# Design review: a minibinder for a Lachnospiraceae phage portal protein

## The starting interface

The starting design was a helical minibinder of 69 residues, modelled against a phage portal protein from Lachnospiraceae, or possibly one domain of it.

Target sequence: MGDLKYFLMDNALKNKGEYVFVSDRFKDEKGNVQKWYIAPVTERENEDIKRSVGFFDGVVKDNVEKYICKLCVRCVKNPDLNSVQLQESYGVFGGEALLKTMLYAGEYSNLVKAVREINGFDKKFEDIKEEAKN

Starting binder: SSIEELEELEKKLEKILEQLIDLVEDIEEAAAKGIPSDIGLDVDHINFIIQLIKWMIEEIRKARRRLAQ

This is the structural model for those sequences.
Amino acid sequence: MGDLKYFLMDNALKNKGEYVFVSDRFKDEKGNVQKWYIAPVTERENEDIKRSVGFFDGVVKDNVEKYICKLCVRCVKNPDLNSVQLQESYGVFGGEALLKTMLYAGEYSNLVKAVREINGFDKKFEDIKEEAKN
Amino acid sequence: SSIEELEELEKKLEKILEQLIDLVEDIEEAAAKGIPSDIGLDVDHINFIIQLIKWMIEEIRKARRRLAQ
């Protein structure tokens, strides 16, 4: 029986991320638009992000927005939003400030949509009904 | 008290959740009738927010249970 081997980490990692279009403003020397590479988070990572936001304090709207930005920073693997060199080139500190500074509003919204989709968060009126058991 | 503060937050979130679910239903009903939304709301994004609110409610319920021990 080889069924366990299909669940081992090495096999799973082969299908982890994808390239997405976020912005046409970042080009290589030949003028080719650089796509962003994003990957989904594990549930452990998602829980870590949620805890770091501190949903019990502050304004619900601000905490939701903070979660979304932290999720995007965690999912983006290229460019490296944690690079000190990149952050300094935009005059900011931290990946969240970098992301909101380097992207126009529509570009940020496109990234949020891609991040929502790769994590499977985009489907769910029917799942909401199933979760709303008596 | 902490329990009372958590209960009040839970009620607020439950009201927000109900309002968001109603909003999605209204948007989908209008779309089925051929009425486009001029406000540009993305139903998939709203459903994502709904899932976050549900998670927050569950965490508050867990915290209340812990304080009741």

The binder's second helix made most of the contacts. At one end, binder Asp42, in the preceding loop, formed a salt bridge with target Arg116, to which binder His45 was hydrogen-bonded. Binder Asp44 lay against the like-charged target Asp122. In the middle, binder Phe48 rested on target Tyr67, Ile68, Arg116 and Phe121, and binder Leu52 on Tyr67. Farther along, binder Trp55, Met56 and Ile60 met the target loop carrying Phe55 and Phe56. From the first helix, binder Leu13 reached target Val60.

All structures and effects described here came from computation, not from experiment.

## The second helix and its leading loop

The first variant changed binder lysine 54 to glutamate, and predicted binding was essentially unchanged. Neither side chain held a steady contact with the target. Binder Gln51 gained a hydrogen bond to the backbone of target Phe121, to no evident benefit, and the starting design remained the current lead.

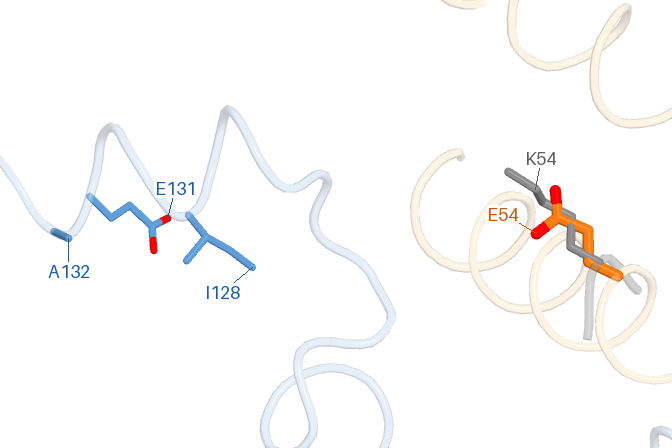
Binder lysine 54 to glutamate near target Ile128, Glu131 and Ala132, with the old side chain gray, the new one orange and target residues blue. The close-ups each come from a single predicted structure, whose polar contacts are dashed; the text counts only contacts that most of the models share.

Replacing binder aspartate 42 with glutamate reduced predicted binding. Aspartate had paired with target Arg116, whereas the variant could not be placed reliably. The charge was the same, so the extra length may have spoiled the geometry of the salt bridge.

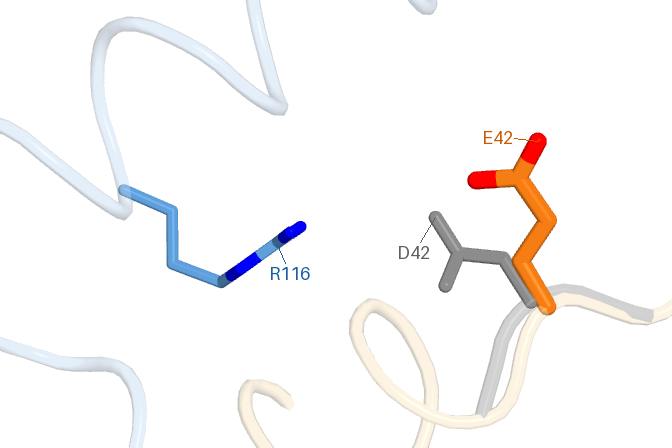
Binder aspartate 42 to glutamate, with target Arg116.

Binder tryptophan 55 to tyrosine also reduced predicted binding. The indole had lain against target Lys50 and Phe55, and with tyrosine the binding mode became uncertain. A smaller ring with a polar tip probably covered that surface less well.

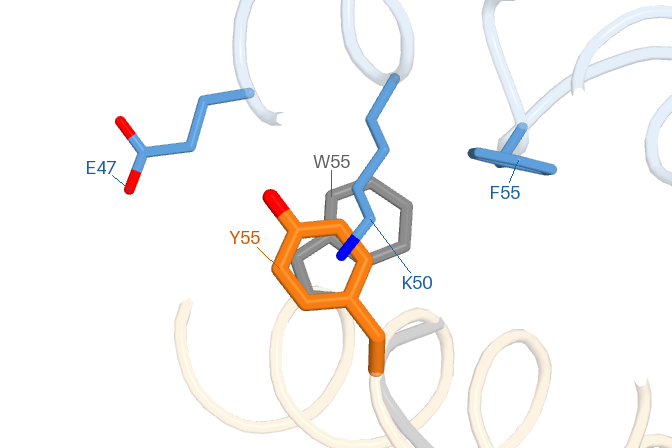
Binder tryptophan 55 to tyrosine, overlaid on the earlier design's pose, with target Glu47, Lys50 and Phe55.

## Around the target's phenylalanine loop and Tyr67

With binder leucine 9 changed to glutamine, predicted binding stayed about the same. Leucine had only grazed target Phe56, and glutamine brushed Phe56 and Gly58 just as lightly, so little was lost or gained.

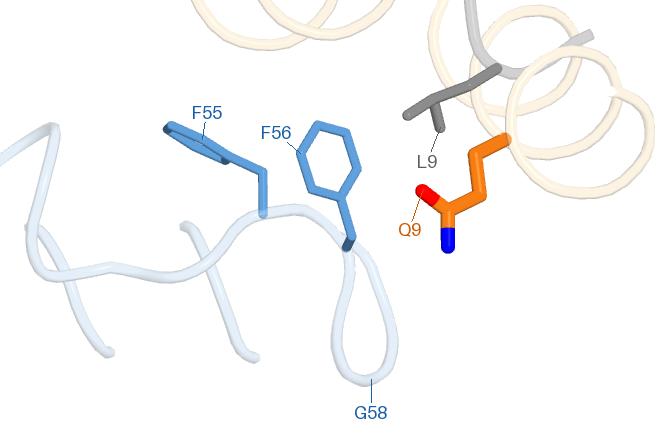
Binder leucine 9 to glutamine, with target Phe55, Phe56 and Gly58.

Predicted binding was reduced by binder isoleucine 60 to tryptophan. Isoleucine had rested on target Phe56, but the variant had no dependable pose, perhaps because the indole was too large for the space beside that ring.

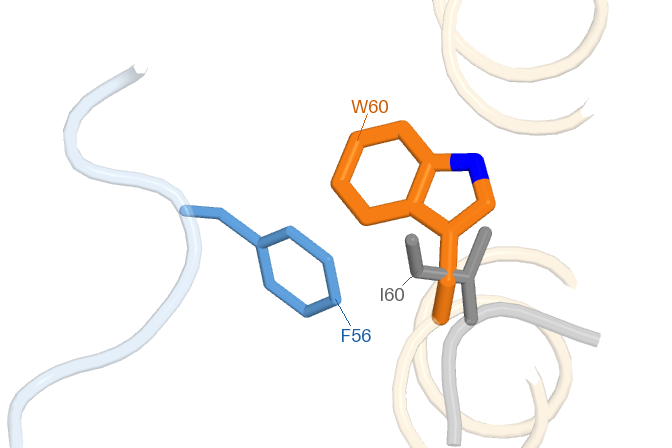
Binder isoleucine 60 to tryptophan, with target Phe56.

Binder leucine 52 to proline greatly reduced predicted binding. Leucine had sat against target Tyr67, and no convincing complex emerged without it. Proline lacks a backbone amide hydrogen, so it probably distorted the main binding helix as well as removing that contact.

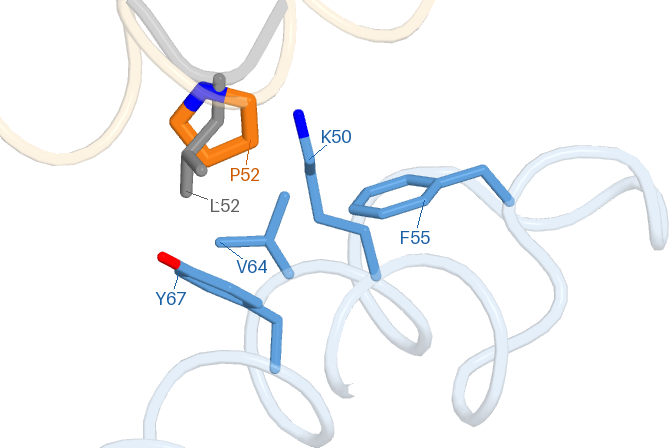
Binder leucine 52 to proline, with target Lys50, Phe55, Val64 and Tyr67.

Changing binder leucine 9 to phenylalanine left predicted binding much as it was. The ring lay against target Phe55, Phe56 and Val60, where leucine had hardly reached Phe56. Added hydrophobic contact was apparently not enough at this position.

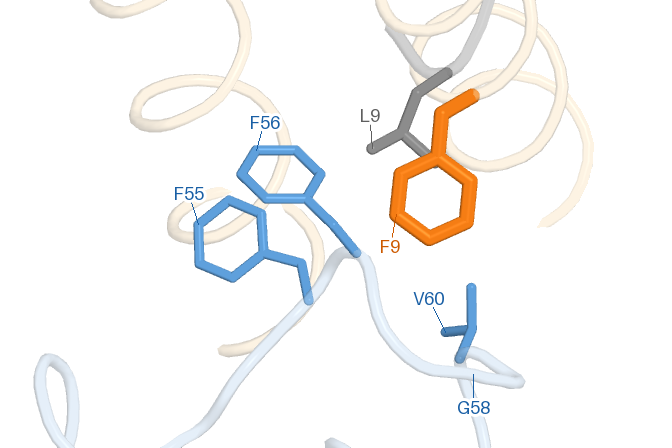
Binder leucine 9 to phenylalanine, with target Phe55, Phe56, Gly58 and Val60.

For binder glutamine 51 to isoleucine, predicted binding was reduced. Glutamine had made only glancing contact with target Phe121, yet the variant's placement became uncertain. So light a contact did not explain the loss.

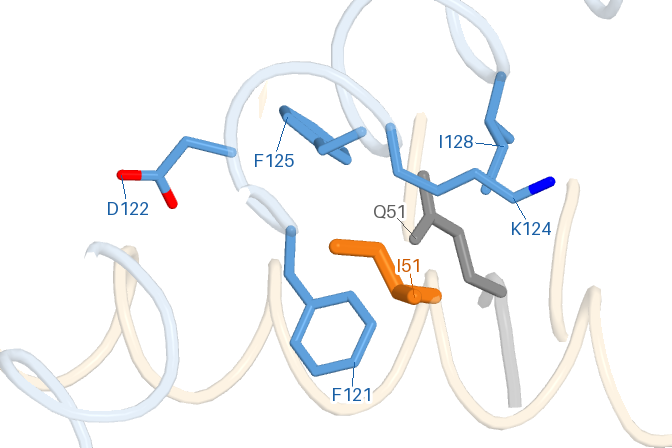
Binder glutamine 51 to isoleucine, with target Phe121, Asp122, Lys124, Phe125 and Ile128.

Binder isoleucine 60 to valine improved predicted binding. Both side chains rested on target Phe56, so the contacts alone did not show why. Together with the tryptophan result, this suggested that a compact side chain fitted best beside the ring. This variant became the current lead.

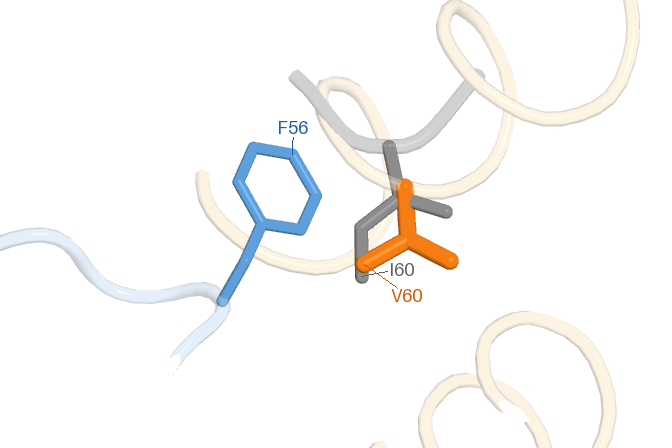
Binder isoleucine 60 to valine, with target Phe56.

## The binder's amino terminus and second helix

On the Val60 lead, binder serine 1 to methionine sharply reduced predicted binding. Serine had no steady partner on the target, so no lost contact accounted for the variant's lack of a reliable pose.

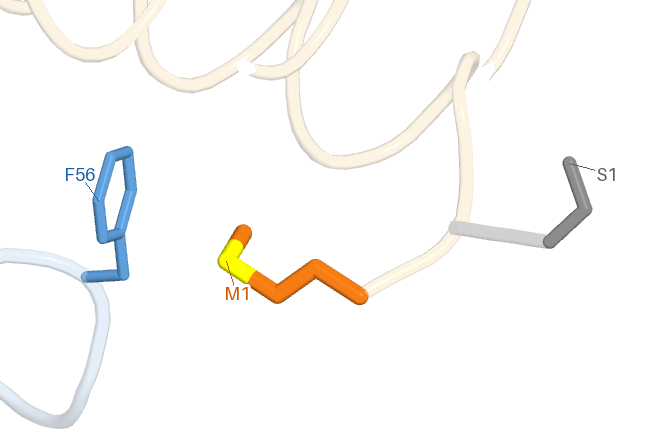
Binder serine 1 to methionine, overlaid on the earlier design's pose, with target Phe56.

Binder tryptophan 55 to tyrosine, repeated on this lead, greatly reduced predicted binding. Tryptophan's contacts with target Lys50 and Phe55 again gave way to an uncertain complex, strengthening the inference that the broad indole mattered.

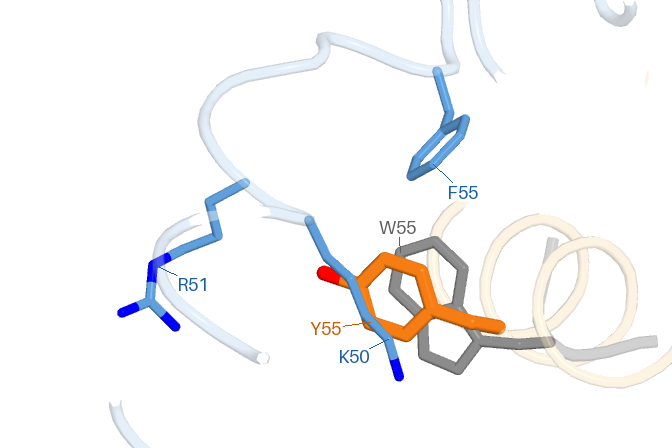
Binder tryptophan 55 to tyrosine, with target Lys50, Arg51 and Phe55.

Predicted binding was strongly reduced when binder histidine 45 became valine. Histidine had hydrogen-bonded to target Arg116, and the variant found no settled position. Valine's side chain cannot make that bond and is less suited to a helix, either of which may have contributed.

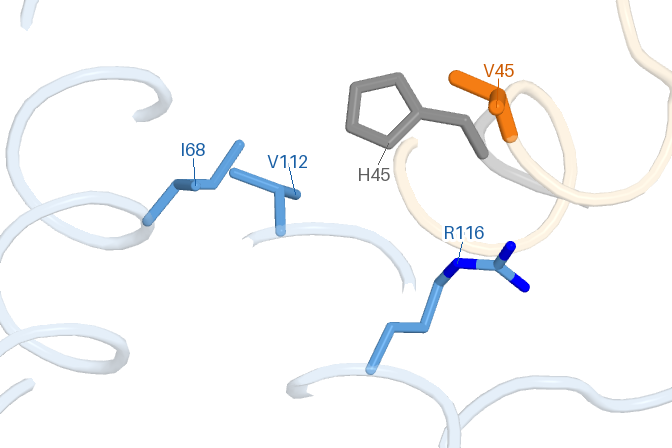
Binder histidine 45 to valine, with target Ile68, Val112 and Arg116.

Binder glutamate 59 to leucine likewise brought a large reduction in predicted binding. Glutamate had only skimmed target Phe56, and leucine gave no trustworthy pose despite the aromatic rings nearby. The contacts left this unexplained.

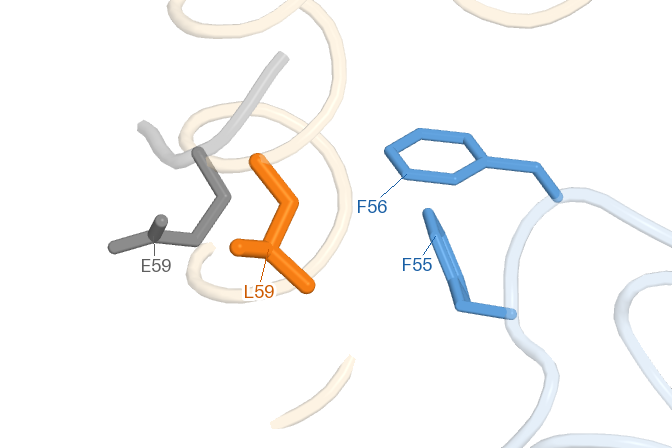
Binder glutamate 59 to leucine, with target Phe55 and Phe56.

## The target loop from Phe55 to Val60

Replacing binder leucine 9 with arginine improved predicted binding. In the current lead, leucine had lain against target Phe56. Arginine kept that contact, added packing against Asp57, and hydrogen-bonded to the backbone of Phe55, Phe56, Asp57 and Gly58. Loops often leave carbonyl oxygens free, and a long side chain rich in hydrogen-bond donors could plausibly engage them as glutamine and phenylalanine had not.

The central packing also shifted. Binder Leu52 exchanged target Val64 for Ile68, and binder Trp55 left target Phe55 for Tyr67 and Phe121. The variant, carrying Arg9 and Val60, became the current lead.

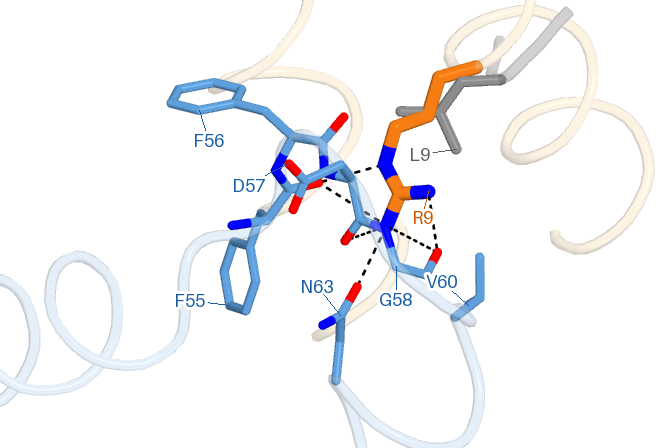
Binder leucine 9 to arginine, with target Phe55, Phe56, Asp57, Gly58, Val60 and Asn63.

Binder serine 1 to methionine, made on this new background, reduced predicted binding. Serine had just brushed target Phe56, whereas methionine lay against Phe56 and Asp57, and binder Met56 gained contact with target Val60. These additions did not explain the loss. Serine often caps the start of a helix, and losing such a cap would fit both methionine results, though this was conjecture.

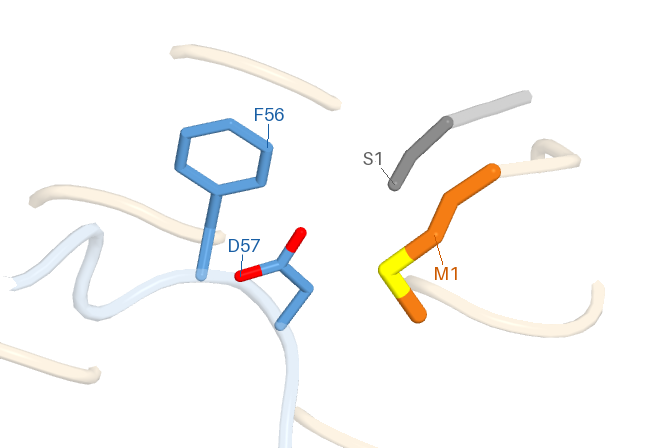
Binder serine 1 to methionine, with target Phe56 and Asp57.

Binder isoleucine 53 to tyrosine greatly reduced predicted binding. Isoleucine had lightly touched target Val60 and Val64, while tyrosine lay against target Phe55 and hydrogen-bonded to its backbone. However, the pose shifted, and binder Arg9 lost both its bond to the target Phe56 backbone and its packing on Asp57. The bulky ring seemed to displace the binder, at a cost that was not offset by moving binder Asp44 away from target Asp122.

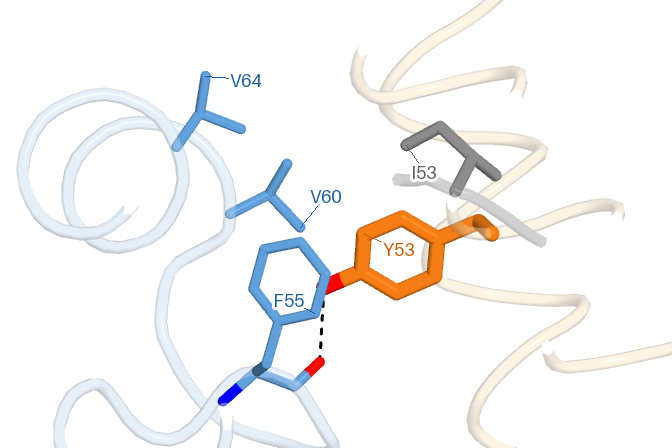
Binder isoleucine 53 to tyrosine, with target Phe55, Val60 and Val64.

## The target's carboxy-terminal region and the binder's outer positions

With binder asparagine 47 replaced by lysine, predicted binding was improved. Asparagine had only grazed target Lys123 and Ile128, whereas lysine lay along Asp122 and Phe125. Its long aliphatic stem suited the ring, and its charge may have eased the repulsion between binder Asp44 and target Asp122, although no salt bridge appeared there.

The first helix also gained contacts: binder Leu17 with target Ile128, binder Ile21 with target Lys129, and a salt bridge from binder Glu25 to target Lys133. This variant became the current lead.

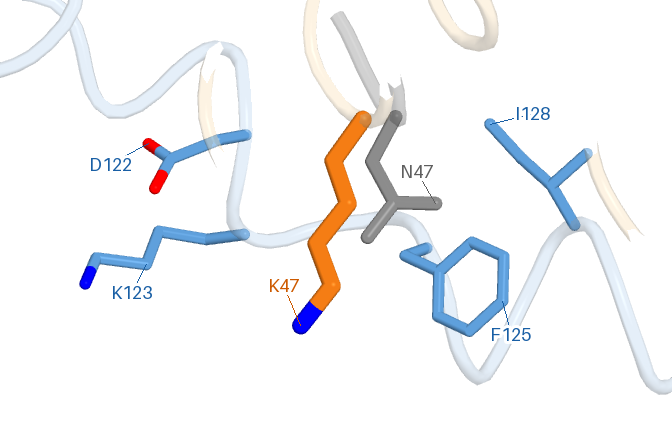
Binder asparagine 47 to lysine, with target Asp122, Lys123, Phe125 and Ile128.

Binder lysine 62 to glutamate left predicted binding practically unchanged. Neither residue steadily engaged the target, which probably explained why the charge reversal was tolerated. The current lead was kept.

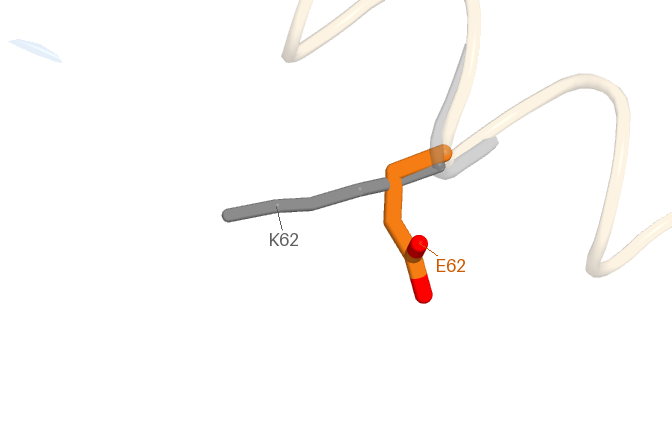
Binder lysine 62 to glutamate, with no target residue close enough to be drawn.

Predicted binding was also about the same for binder arginine 66 to histidine. This position made no lasting target contact before or after, and the replacement was not carried forward.

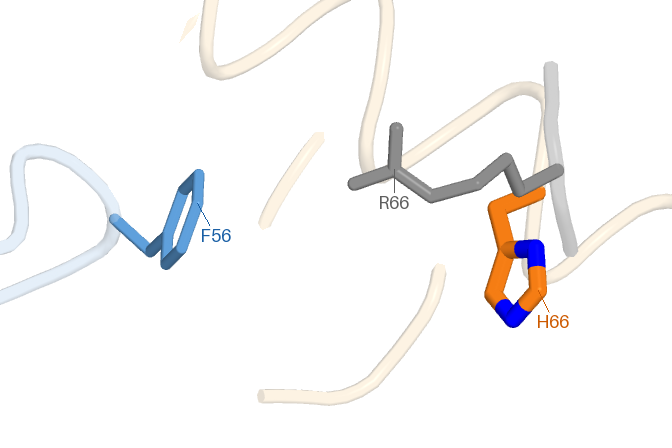
Binder arginine 66 to histidine, with target Phe56.

## The resulting interface

The best design combined three binder replacements: isoleucine 60 to valine, leucine 9 to arginine and asparagine 47 to lysine. Its predicted binding was greatly improved over the start, and its interface was modelled with confidence.

Final binder: SSIEELEEREKKLEKILEQLIDLVEDIEEAAAKGIPSDIGLDVDHIKFIIQLIKWMIEEVRKARRRLAQ

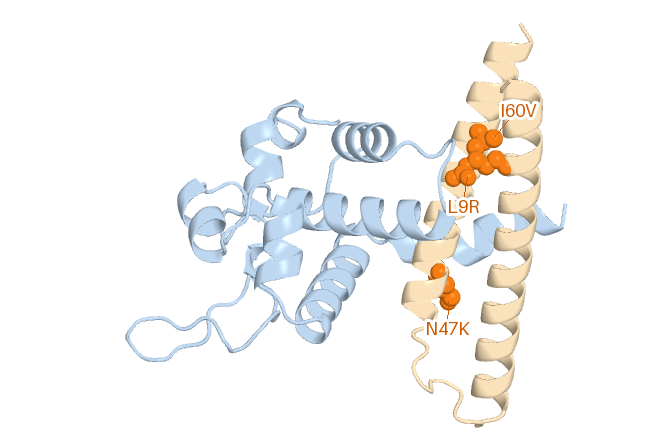
The whole final complex, with the target pale blue, the binder pale orange and the side chains that differ from the start as orange spheres.

The predictions favored a hydrophobic center, with binder Phe48, Leu52 and Trp55 covering target Tyr67, Ile68 and Phe121, and binder Met56 against target Phe55, Val60 and Val64. Tryptophan was preferred to tyrosine at binder position 55, while Phe48 and Met56 were never varied.

On either side, they favored polar anchors: binder Arg9 for the backbone of the target's phenylalanine loop, and binder Asp42 with His45 for target Arg116, although the His45 bond was no longer seen in the final model. Binder position 60 did best with a small hydrophobic residue, and position 47 with a long, positive one by target Asp122 and Phe125. Binder Ile21, Val24 and Ile50 also covered target Phe125, and binder Glu25 paired with target Lys129 and Lys133. Binder Lys54 ended in a salt bridge with target Glu131, so its early tolerance of glutamate might no longer hold.

The predictions argued against proline within the binding helix, large aromatics at binder positions 53 and 60, a longer acid at 42, and the hydrophobic replacements tried at 1, 45, 51 and 59. More contact near the target loop did not by itself improve predicted binding.